User: The target is a bacterial thioesterase domain-containing protein.

Target sequence: MTIDPKDIDAHHRGTLTELLGVRFVEASRERVVAEVDIRDQLRTVGGPLHGGTLMALADIVGATATFLNLPPGTTTTTVESKTNFFEAGRDGVVRAESTPLHRGRRTMVWQTRVTDASGRLLAMTVQTQMVLEA

Starting nanobody, numbered sequentially: DVQLVESGGGLVQPGGSLRLSCAASGDISKFFQMGWYRQAPGKQRELVATINIFFLTFYADSVKGRFTISRDNAKNTVYLQMNSLRPEDTAVYYCNALEKKSLIRIEQYWGQGTLVTVSS

Structure prediction before any mutation:
Amino acid sequence: MTIDPKDIDAHHRGTLTELLGVRFVEASRERVVAEVDIRDQLRTVGGPLHGGTLMALADIVGATATFLNLPPGTTTTTVESKTNFFEAGRDGVVRAESTPLHRGRRTMVWQTRVTDASGRLLAMTVQTQMVLEA
Amino acid sequence: DVQLVESGGGLVQPGGSLRLSCAASGDISKFFQMGWYRQAPGKQRELVATINIFFLTFYADSVKGRFTISRDNAKNTVYLQMNSLRPEDTAVYYCNALEKKSLIRIEQYWGQGTLVTVSS
């Protein structure tokens, strides 16, 4: 199953996702990809992309991936998100890709790799989502 | 306080079509899911179709291929297009919305229902 990324983008109007300028590129049950252009408001002191920006991007993409996998009548809450930072992001487009590590009845776990335009790994997030039943 | 108002029900012959609407009194973007249930006389209420905030849809097997759910956030409205109607589709159709009220609590909202009768 795939969803038109424009439908996902429209859902985020007036939110942190829109504020960061996140654009969804691909959205399926198996893989969600989004991008953001580096700009000054997203940087930390000294010029590199803020670690918090990378964390927020990964969180948004992993949560979206979870939503695409929820059964009817359920929603999700983030239990834990952990990011390891490897390299500084400085210019251009940053891409986040979430893929599943676990899709259970009560929890889902996502790995999100964040790369720069050259494909260099900037950060990696593992994120646990709880499945909430009505 | 959320109110859901269904419309579009009525009497239709087998093979006919109807379009149900569910208008919400507020912004439906806060609902992680909206949907349609139905209840025939003497039967339990059953799920017909759902649509979530990412426009992902689910259909009961009995209606798959004949019914289409859609969501218009700008109009705060959810629709159910019902084609190739059969007598067994006769029921009161209810609009349903689900909201995440806290990190762990879900709230449900129901409309008053609209009657669909499929008969010769």
């Amino acid at each position: 199953m795939t969803i038109d990324p424009k439908d996902i983008d429209a859902h985020h109007r007036g939110t942190l996702t829109e504020l960061l300028g996140v654009r969804f590129v691909e959205a399926s049950r198996e893989r969600v990809v989004a991008e953001v252009d580096i700009r000054d408001q997203l940087r930390t002191v000294g010029g590199p992309l803020h670690g918090g920006t990378l964390m927020a991007l990964a969180d948004i993409v992993g949560a979206t991936a979870t939503f695409l996998n929820l059964p009817p009548g359920t929603t999700t809450t983030t239990v834990e998100s952990k990011t390891n930072f490897f390299e500084a992001g400085r210019d251009g487009v940053v891409r986040a890709e979430s893929t599943p590590l676990h899709r259970g009845r009560r929890t889902m776990v996502w790995q999100t790799r964040v790369t720069d335009a050259s494909g260099r790994l900037l950060a990696m997030t593992v994120q646990t989502q709880m499945v909430l039943e009505a | 306080d959320v109110q859901l108002v269904e419309s579009g029900g009525g009497l239709v012959q087998p093979g006919g079509s109807l379009r149900l609407s569910c208008a919400a009194s507020g912004d439906i973007s806060k609902f992680f899911q909206m949907g349609w249930y139905r209840q025939a006389p003497g039967k339990q209420r059953e799920l017909v179709a759902t649509i979530n905030i990412f426009f992902l849809t689910f259909y009961a097997d009995s209606v798959k291929g004949r019914f289409t759910i859609s969501r218009d956030n700008a109009k705060n409205t959810v629709y159910l297009q019902m084609n190739s109607l059969r007598p067994e589709d006769t029921a009161v159709y209810y609009c349903n919305a689900l909201e995440k009220k806290s990190l762990i609590r879900i709230e449900q909202y129901w409309g008053q229902g609209t009657l669909v009768t499929v008969s010769s």

All structures and binding outcomes here come from computation, not measurement.

What happens if the binder's CDR3 takes isoleucine 104 to valine and isoleucine 106 to phenylalanine?

Model: Predicted binding is far weaker, and the mutant cannot be placed reliably. Ile104 only grazed target Leu132, while Ile106 nestled against target Thr75, Leu132, Glu133 and Ala134. A ring may be too bulky there, but the mutations cannot be separated.

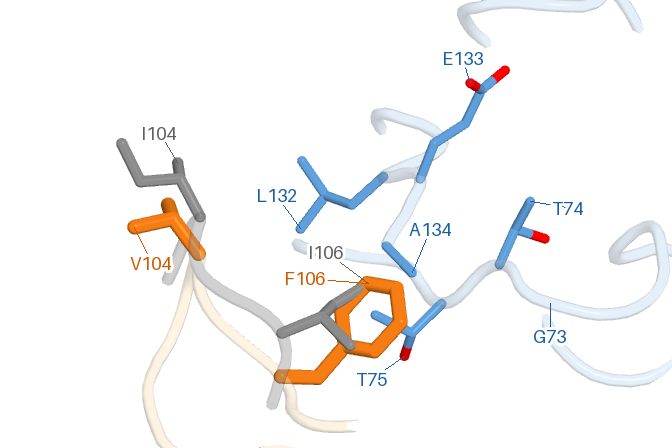
Isoleucine 104 to valine and isoleucine 106 to phenylalanine near Thr75 and Leu132, with old side chains gray, new ones orange and target residues blue. Throughout, dashed lines are the polar contacts of just the one model drawn; some don't hold up in repeat predictions, and the text doesn't count them.

User: What about phenylalanine 54 to tyrosine, in CDR2?

Model: Predicted binding is about the same. The ring still lies against target Ile8, His11, Thr64 and Phe67, adding Leu68 and hydrogen bonds to His12 and Thr64. The cost of taking a hydroxyl out of water may offset those bonds. Phe54 stays.

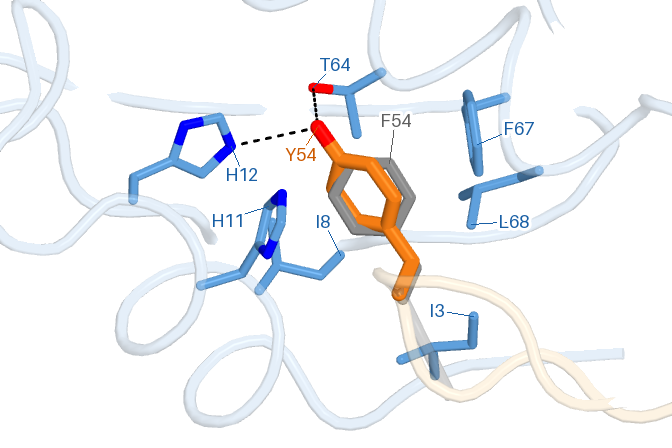
Phenylalanine 54 to tyrosine, among target Ile8, His11, His12 and Thr64.

User: And leucine 56 to valine, in the same loop?

Model: Predicted binding hardly moves. The shorter side chain keeps target Met1 and Leu68 but loses Ile3, while binder Asn52 gains a hydrogen bond to the backbone of target Phe67. The baseline keeps leucine.

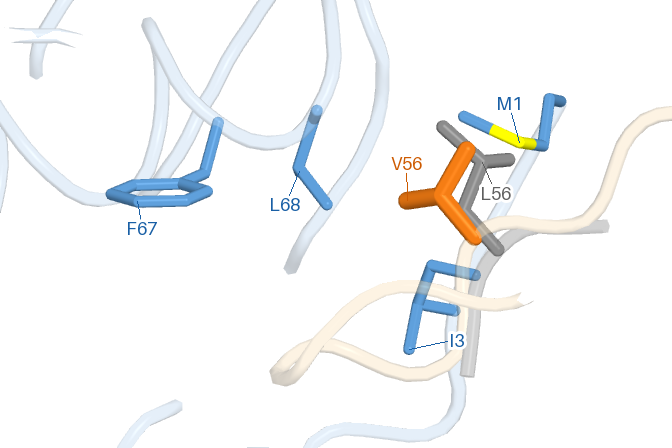
Leucine 56 to valine, beside target Met1, Ile3 and Leu68.

User: How does isoleucine 106 to asparagine fare?

Model: It leaves predicted binding essentially unchanged, so it is not adopted. The amide trades some packing for hydrogen bonds to target Thr75 and the backbone of Leu132 and Glu133, suggesting this site also accepts a compact polar group. Elsewhere, gains and losses are mixed.

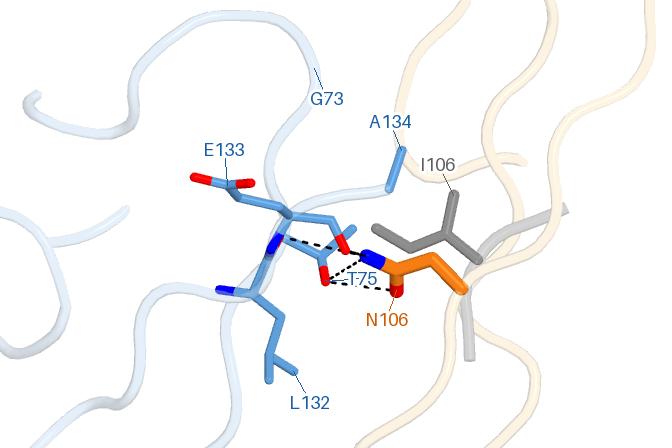
Isoleucine 106 to asparagine, with target Thr75, Leu132 and Glu133.

User: Take glutamine 33 to glutamate in CDR1, with leucine 103 to arginine in CDR3.

Model: Predicted binding is stronger, and this mutant becomes the baseline. Like glutamine, Glu33 touches target Pro72 and hydrogen-bonds to the Gly73 backbone. Arg103 keeps leucine's backbone bond to target Thr77 and replaces packing with hydrogen bonds to Thr77 and the Thr78 backbone. Framework Leu47 also reaches target Pro72. Arginine's donors plausibly suit this polar strand, though neither mutation is tested alone.

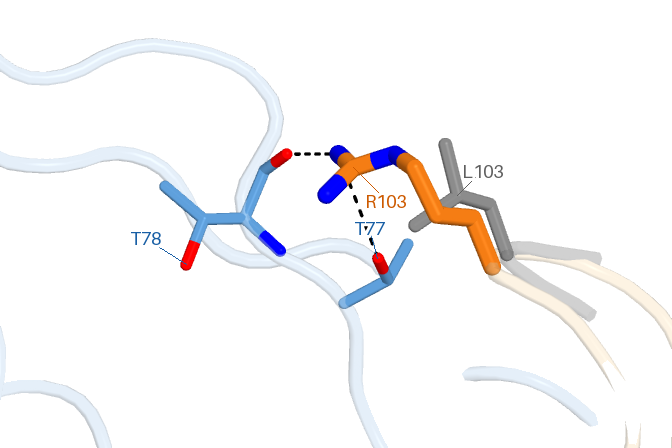
Leucine 103 to arginine, beside target Thr77 and Thr78.

User: What does phenylalanine 54 to tyrosine do on this baseline?

Model: Again, predicted binding holds level. The residue keeps target His11 and Phe67, exchanges Thr64 for Ile8, and hydrogen-bonds to His12. The hydroxyl seems tolerated but unrewarded, and Phe54 remains.

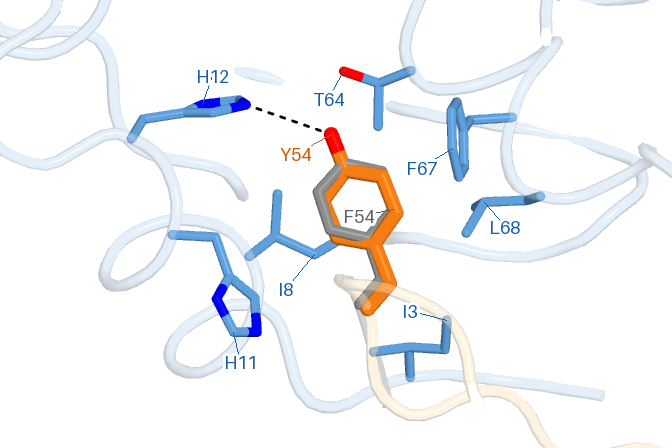
Phenylalanine 54 to tyrosine, near target Ile8, His11, His12 and Phe67.

User: And isoleucine 106 to leucine?

Model: The mutant is predicted to bind much more weakly and is dropped. Leucine keeps all of isoleucine's partners and adds target Thr74, while target Ala134 passes from binder Leu98 to Gln108. Different branching might disturb neighbouring packing, but the contacts do not explain so large a fall.

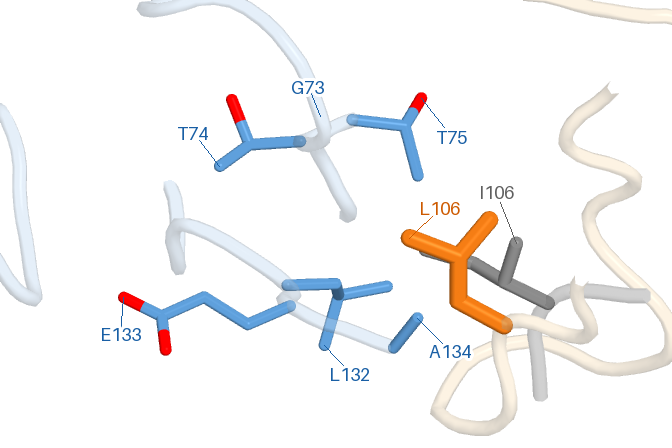
Isoleucine 106 to leucine, among target Thr74, Thr75, Leu132 and Ala134.

User: What about phenylalanine 58 to tyrosine, in CDR2?

Model: Predicted binding is comparable. Either ring rests on target Pro72, a common pairing for aromatics, and the hydroxyl finds no target partner. The baseline stands.

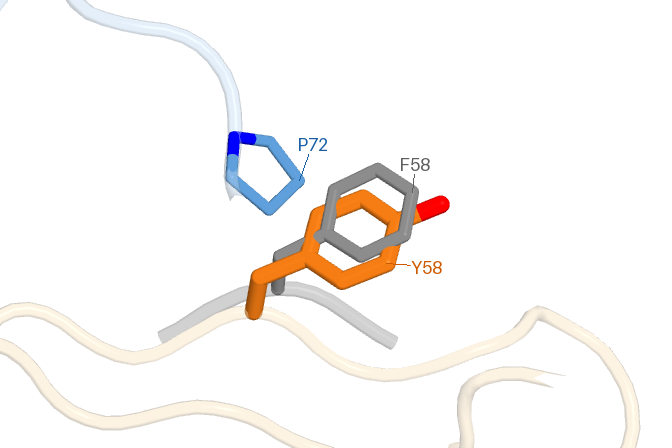
Phenylalanine 58 to tyrosine, against target Pro72.

User: Isoleucine 53 to methionine, also in CDR2?

Model: There is little change in predicted binding, so Ile53 stays. Methionine still touches target Phe67. Packing on target His11 gives way to a hydrogen bond from the binder's backbone, and binder Phe55 now meets that histidine, perhaps compensating.

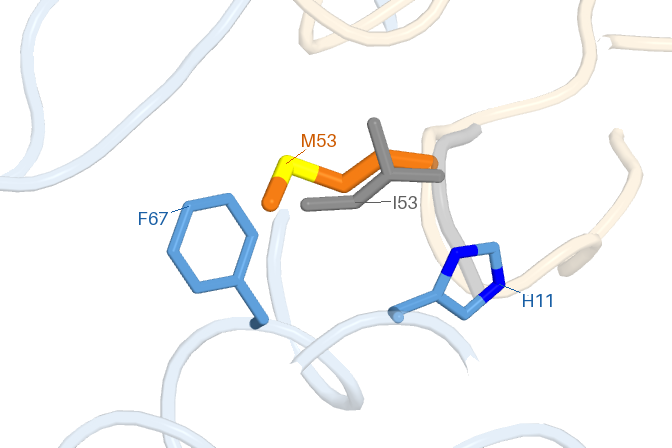
Isoleucine 53 to methionine, near target His11 and Phe67.

User: How about asparagine 52 to valine in CDR2, with leucine 98 to serine in CDR3?

Model: Predicted binding is weaker, and neither is kept. Asn52 touched target Phe67, and Leu98 covered target Gly73 and Ala134; neither replacement holds a lasting contact. Binder Leu47 also leaves target Pro72. Serine may be too small and polar to replace leucine, though valine could share the blame.

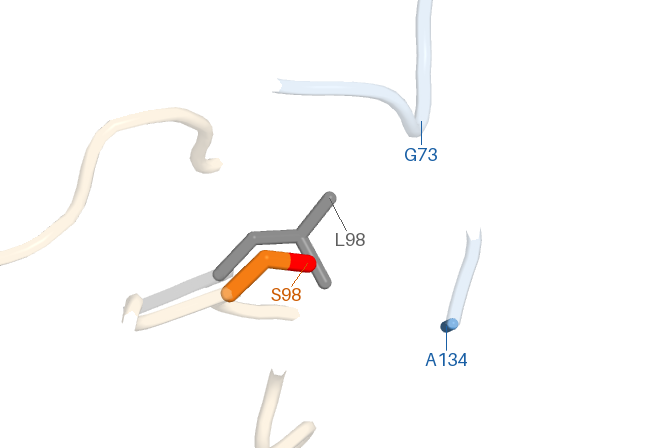
Leucine 98 to serine, near target Gly73 and Ala134.

User: Arginine 103 to tyrosine, with isoleucine 106 to phenylalanine?

Model: Predicted binding becomes far weaker, with no trustworthy model of the complex. The pair removes both the arginine bonded to target Thr77 and Thr78 and the isoleucine beside target Leu132. Both mutants containing Phe106 lose their placement, which casts suspicion on that ring without isolating it. The baseline stands.

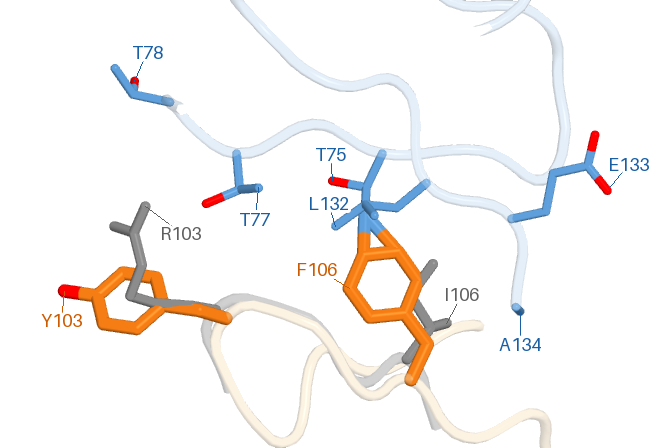
Arginine 103 to tyrosine and isoleucine 106 to phenylalanine, with target Thr77, Thr78 and Leu132.

User: What does glutamate 33 to tryptophan do?

Model: It weakens predicted binding, so Glu33 stays. Tryptophan lies against target Pro72 and Gly73, and the backbone hydrogen bond moves from Gly73 to Thr74. This loop may prefer a slender polar side chain that reaches the Gly73 backbone, as glutamine and glutamate do.

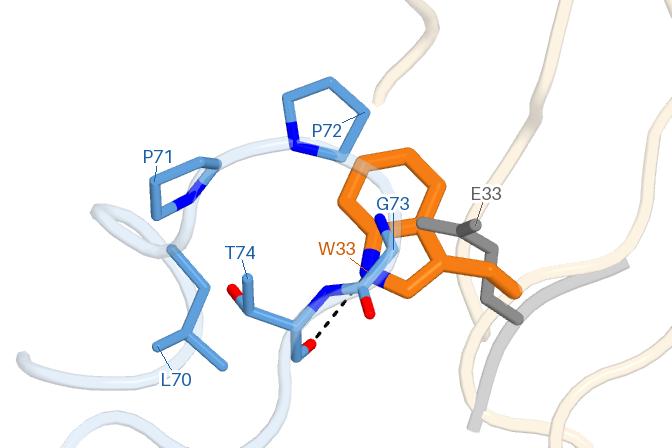
Glutamate 33 to tryptophan, beside target Pro72, Gly73 and Thr74.

User: And phenylalanine 32 to leucine in CDR1, with glutamine 108 to valine in CDR3?

Model: Much weaker binding is predicted, and both are discarded. Residue 32 keeps target Thr75 but swaps Thr74 for Phe67. Residue 108 only brushes target Ala134 either way. Binder Ile53 also loses target Phe67, and binder Leu98 loses Ala134.

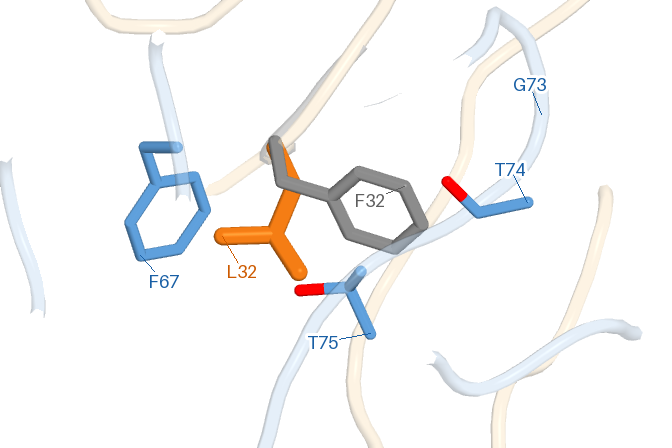
Phenylalanine 32 to leucine, with target Phe67, Thr74 and Thr75.

User: What about phenylalanine 32 to leucine alone?

Model: Predicted binding is again far weaker, so this mutation suffices for a large loss. Leucine makes the same swap, while binder Leu98 loses target Ala134 and binder Lys100 loses target Thr75. The retained Phe32 probably covers the threonines better and may help position CDR3.

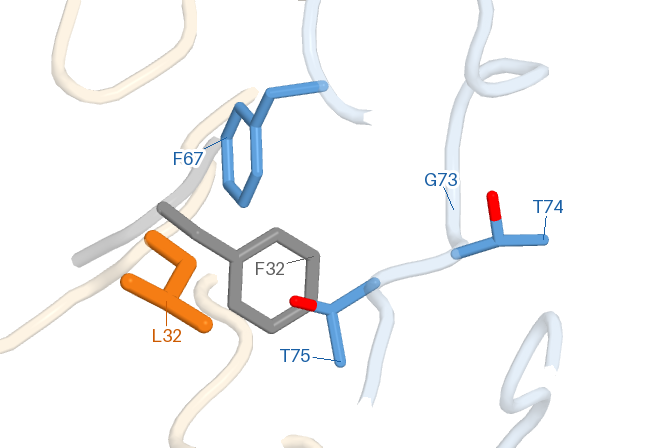
Phenylalanine 32 to leucine alone, near target Phe67, Thr74 and Thr75.

User: Asparagine 52 to glycine?

Model: This gives stronger predicted binding and becomes the baseline. Both residue 52 and binder Phe54 lose target Phe67, while Phe54 now lies against target Ile3, Ile8, His11, Thr64 and Leu68. Glycine makes no steady contact itself, but may give CDR2 room or flexibility to settle, which valine would not.

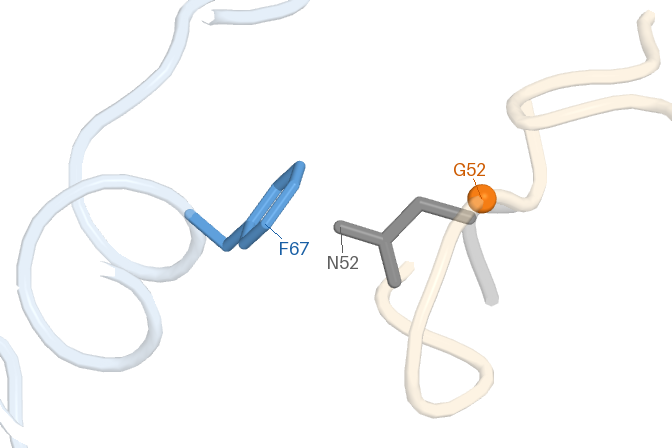
Asparagine 52 to glycine, near target Phe67.

User: Glutamate 33 to tyrosine, with phenylalanine 54 to histidine?

Model: Predicted binding is far weaker, and neither is kept. Tyr33 touches target Pro72 and Gly73 but lacks the backbone hydrogen bond. His54 meets target His11, His12 and Phe67, giving up Ile3, Ile8, Thr64 and Leu68, perhaps because it is smaller and more polar. Binder Leu98 and Lys100 also lose contacts. Either mutation could be responsible.

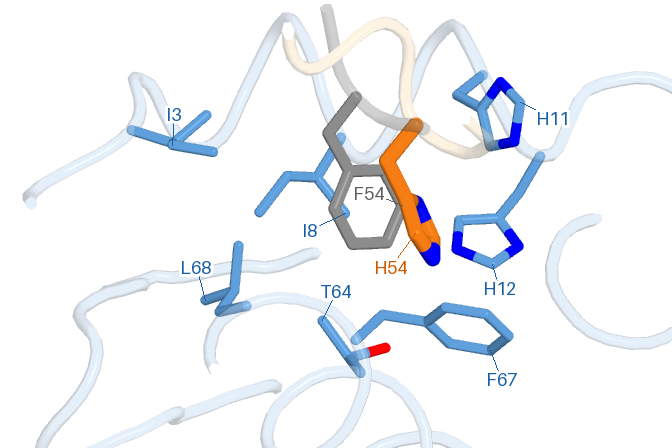
Phenylalanine 54 to histidine, among target Ile8, His11, His12 and Phe67.

User: Which design is best overall, and what does this target want?

Model: The best carries glutamine 33 to glutamate, asparagine 52 to glycine and leucine 103 to arginine. It is predicted to bind far more strongly than the start, with a confidently modelled interface.

Final sequence: DVQLVESGGGLVQPGGSLRLSCAASGDISKFFEMGWYRQAPGKQRELVATIGIFFLTFYADSVKGRFTISRDNAKNTVYLQMNSLRPEDTAVYYCNALEKKSRIRIEQYWGQGTLVTVSS

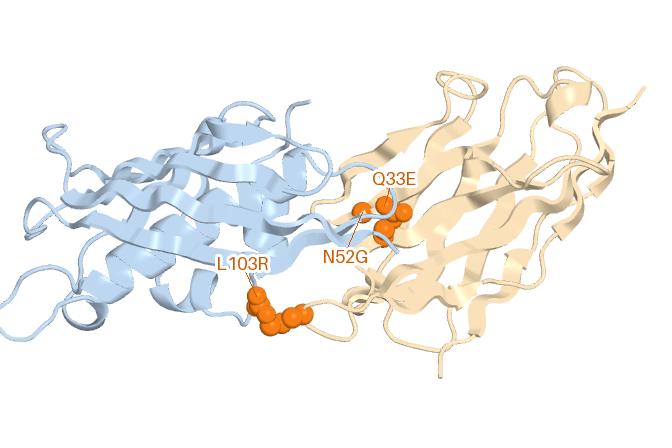
The final complex, with the target pale blue, the binder pale orange and side chains that differ from the start as orange spheres.

Against the target's helices and N-terminus, the predictions favor hydrophobic residues at binder positions 53, 54 and 56, with a six-membered ring at 54 and glycine at 52. At target Pro72 and Gly73, they favor an aromatic at 58 and a slender hydrogen-bonding residue at 33.

Along target Thr74 to Thr78, they favor Phe32 for packing and Lys100 and Arg103 for hydrogen bonds. Near the C-terminus, they favor Leu98 and either isoleucine or asparagine at 106. Every mutant that loses the contact between binder Leu98 and target Ala134 has weaker predicted binding.

They argue against leucine at 32 or 106 and tryptophan at 33. Phenylalanine at 106, tyrosine at 33, histidine at 54 and serine at 98 are suspect, though seen only in pairs. Added hydroxyls at 54 and 58 bring no predicted gain.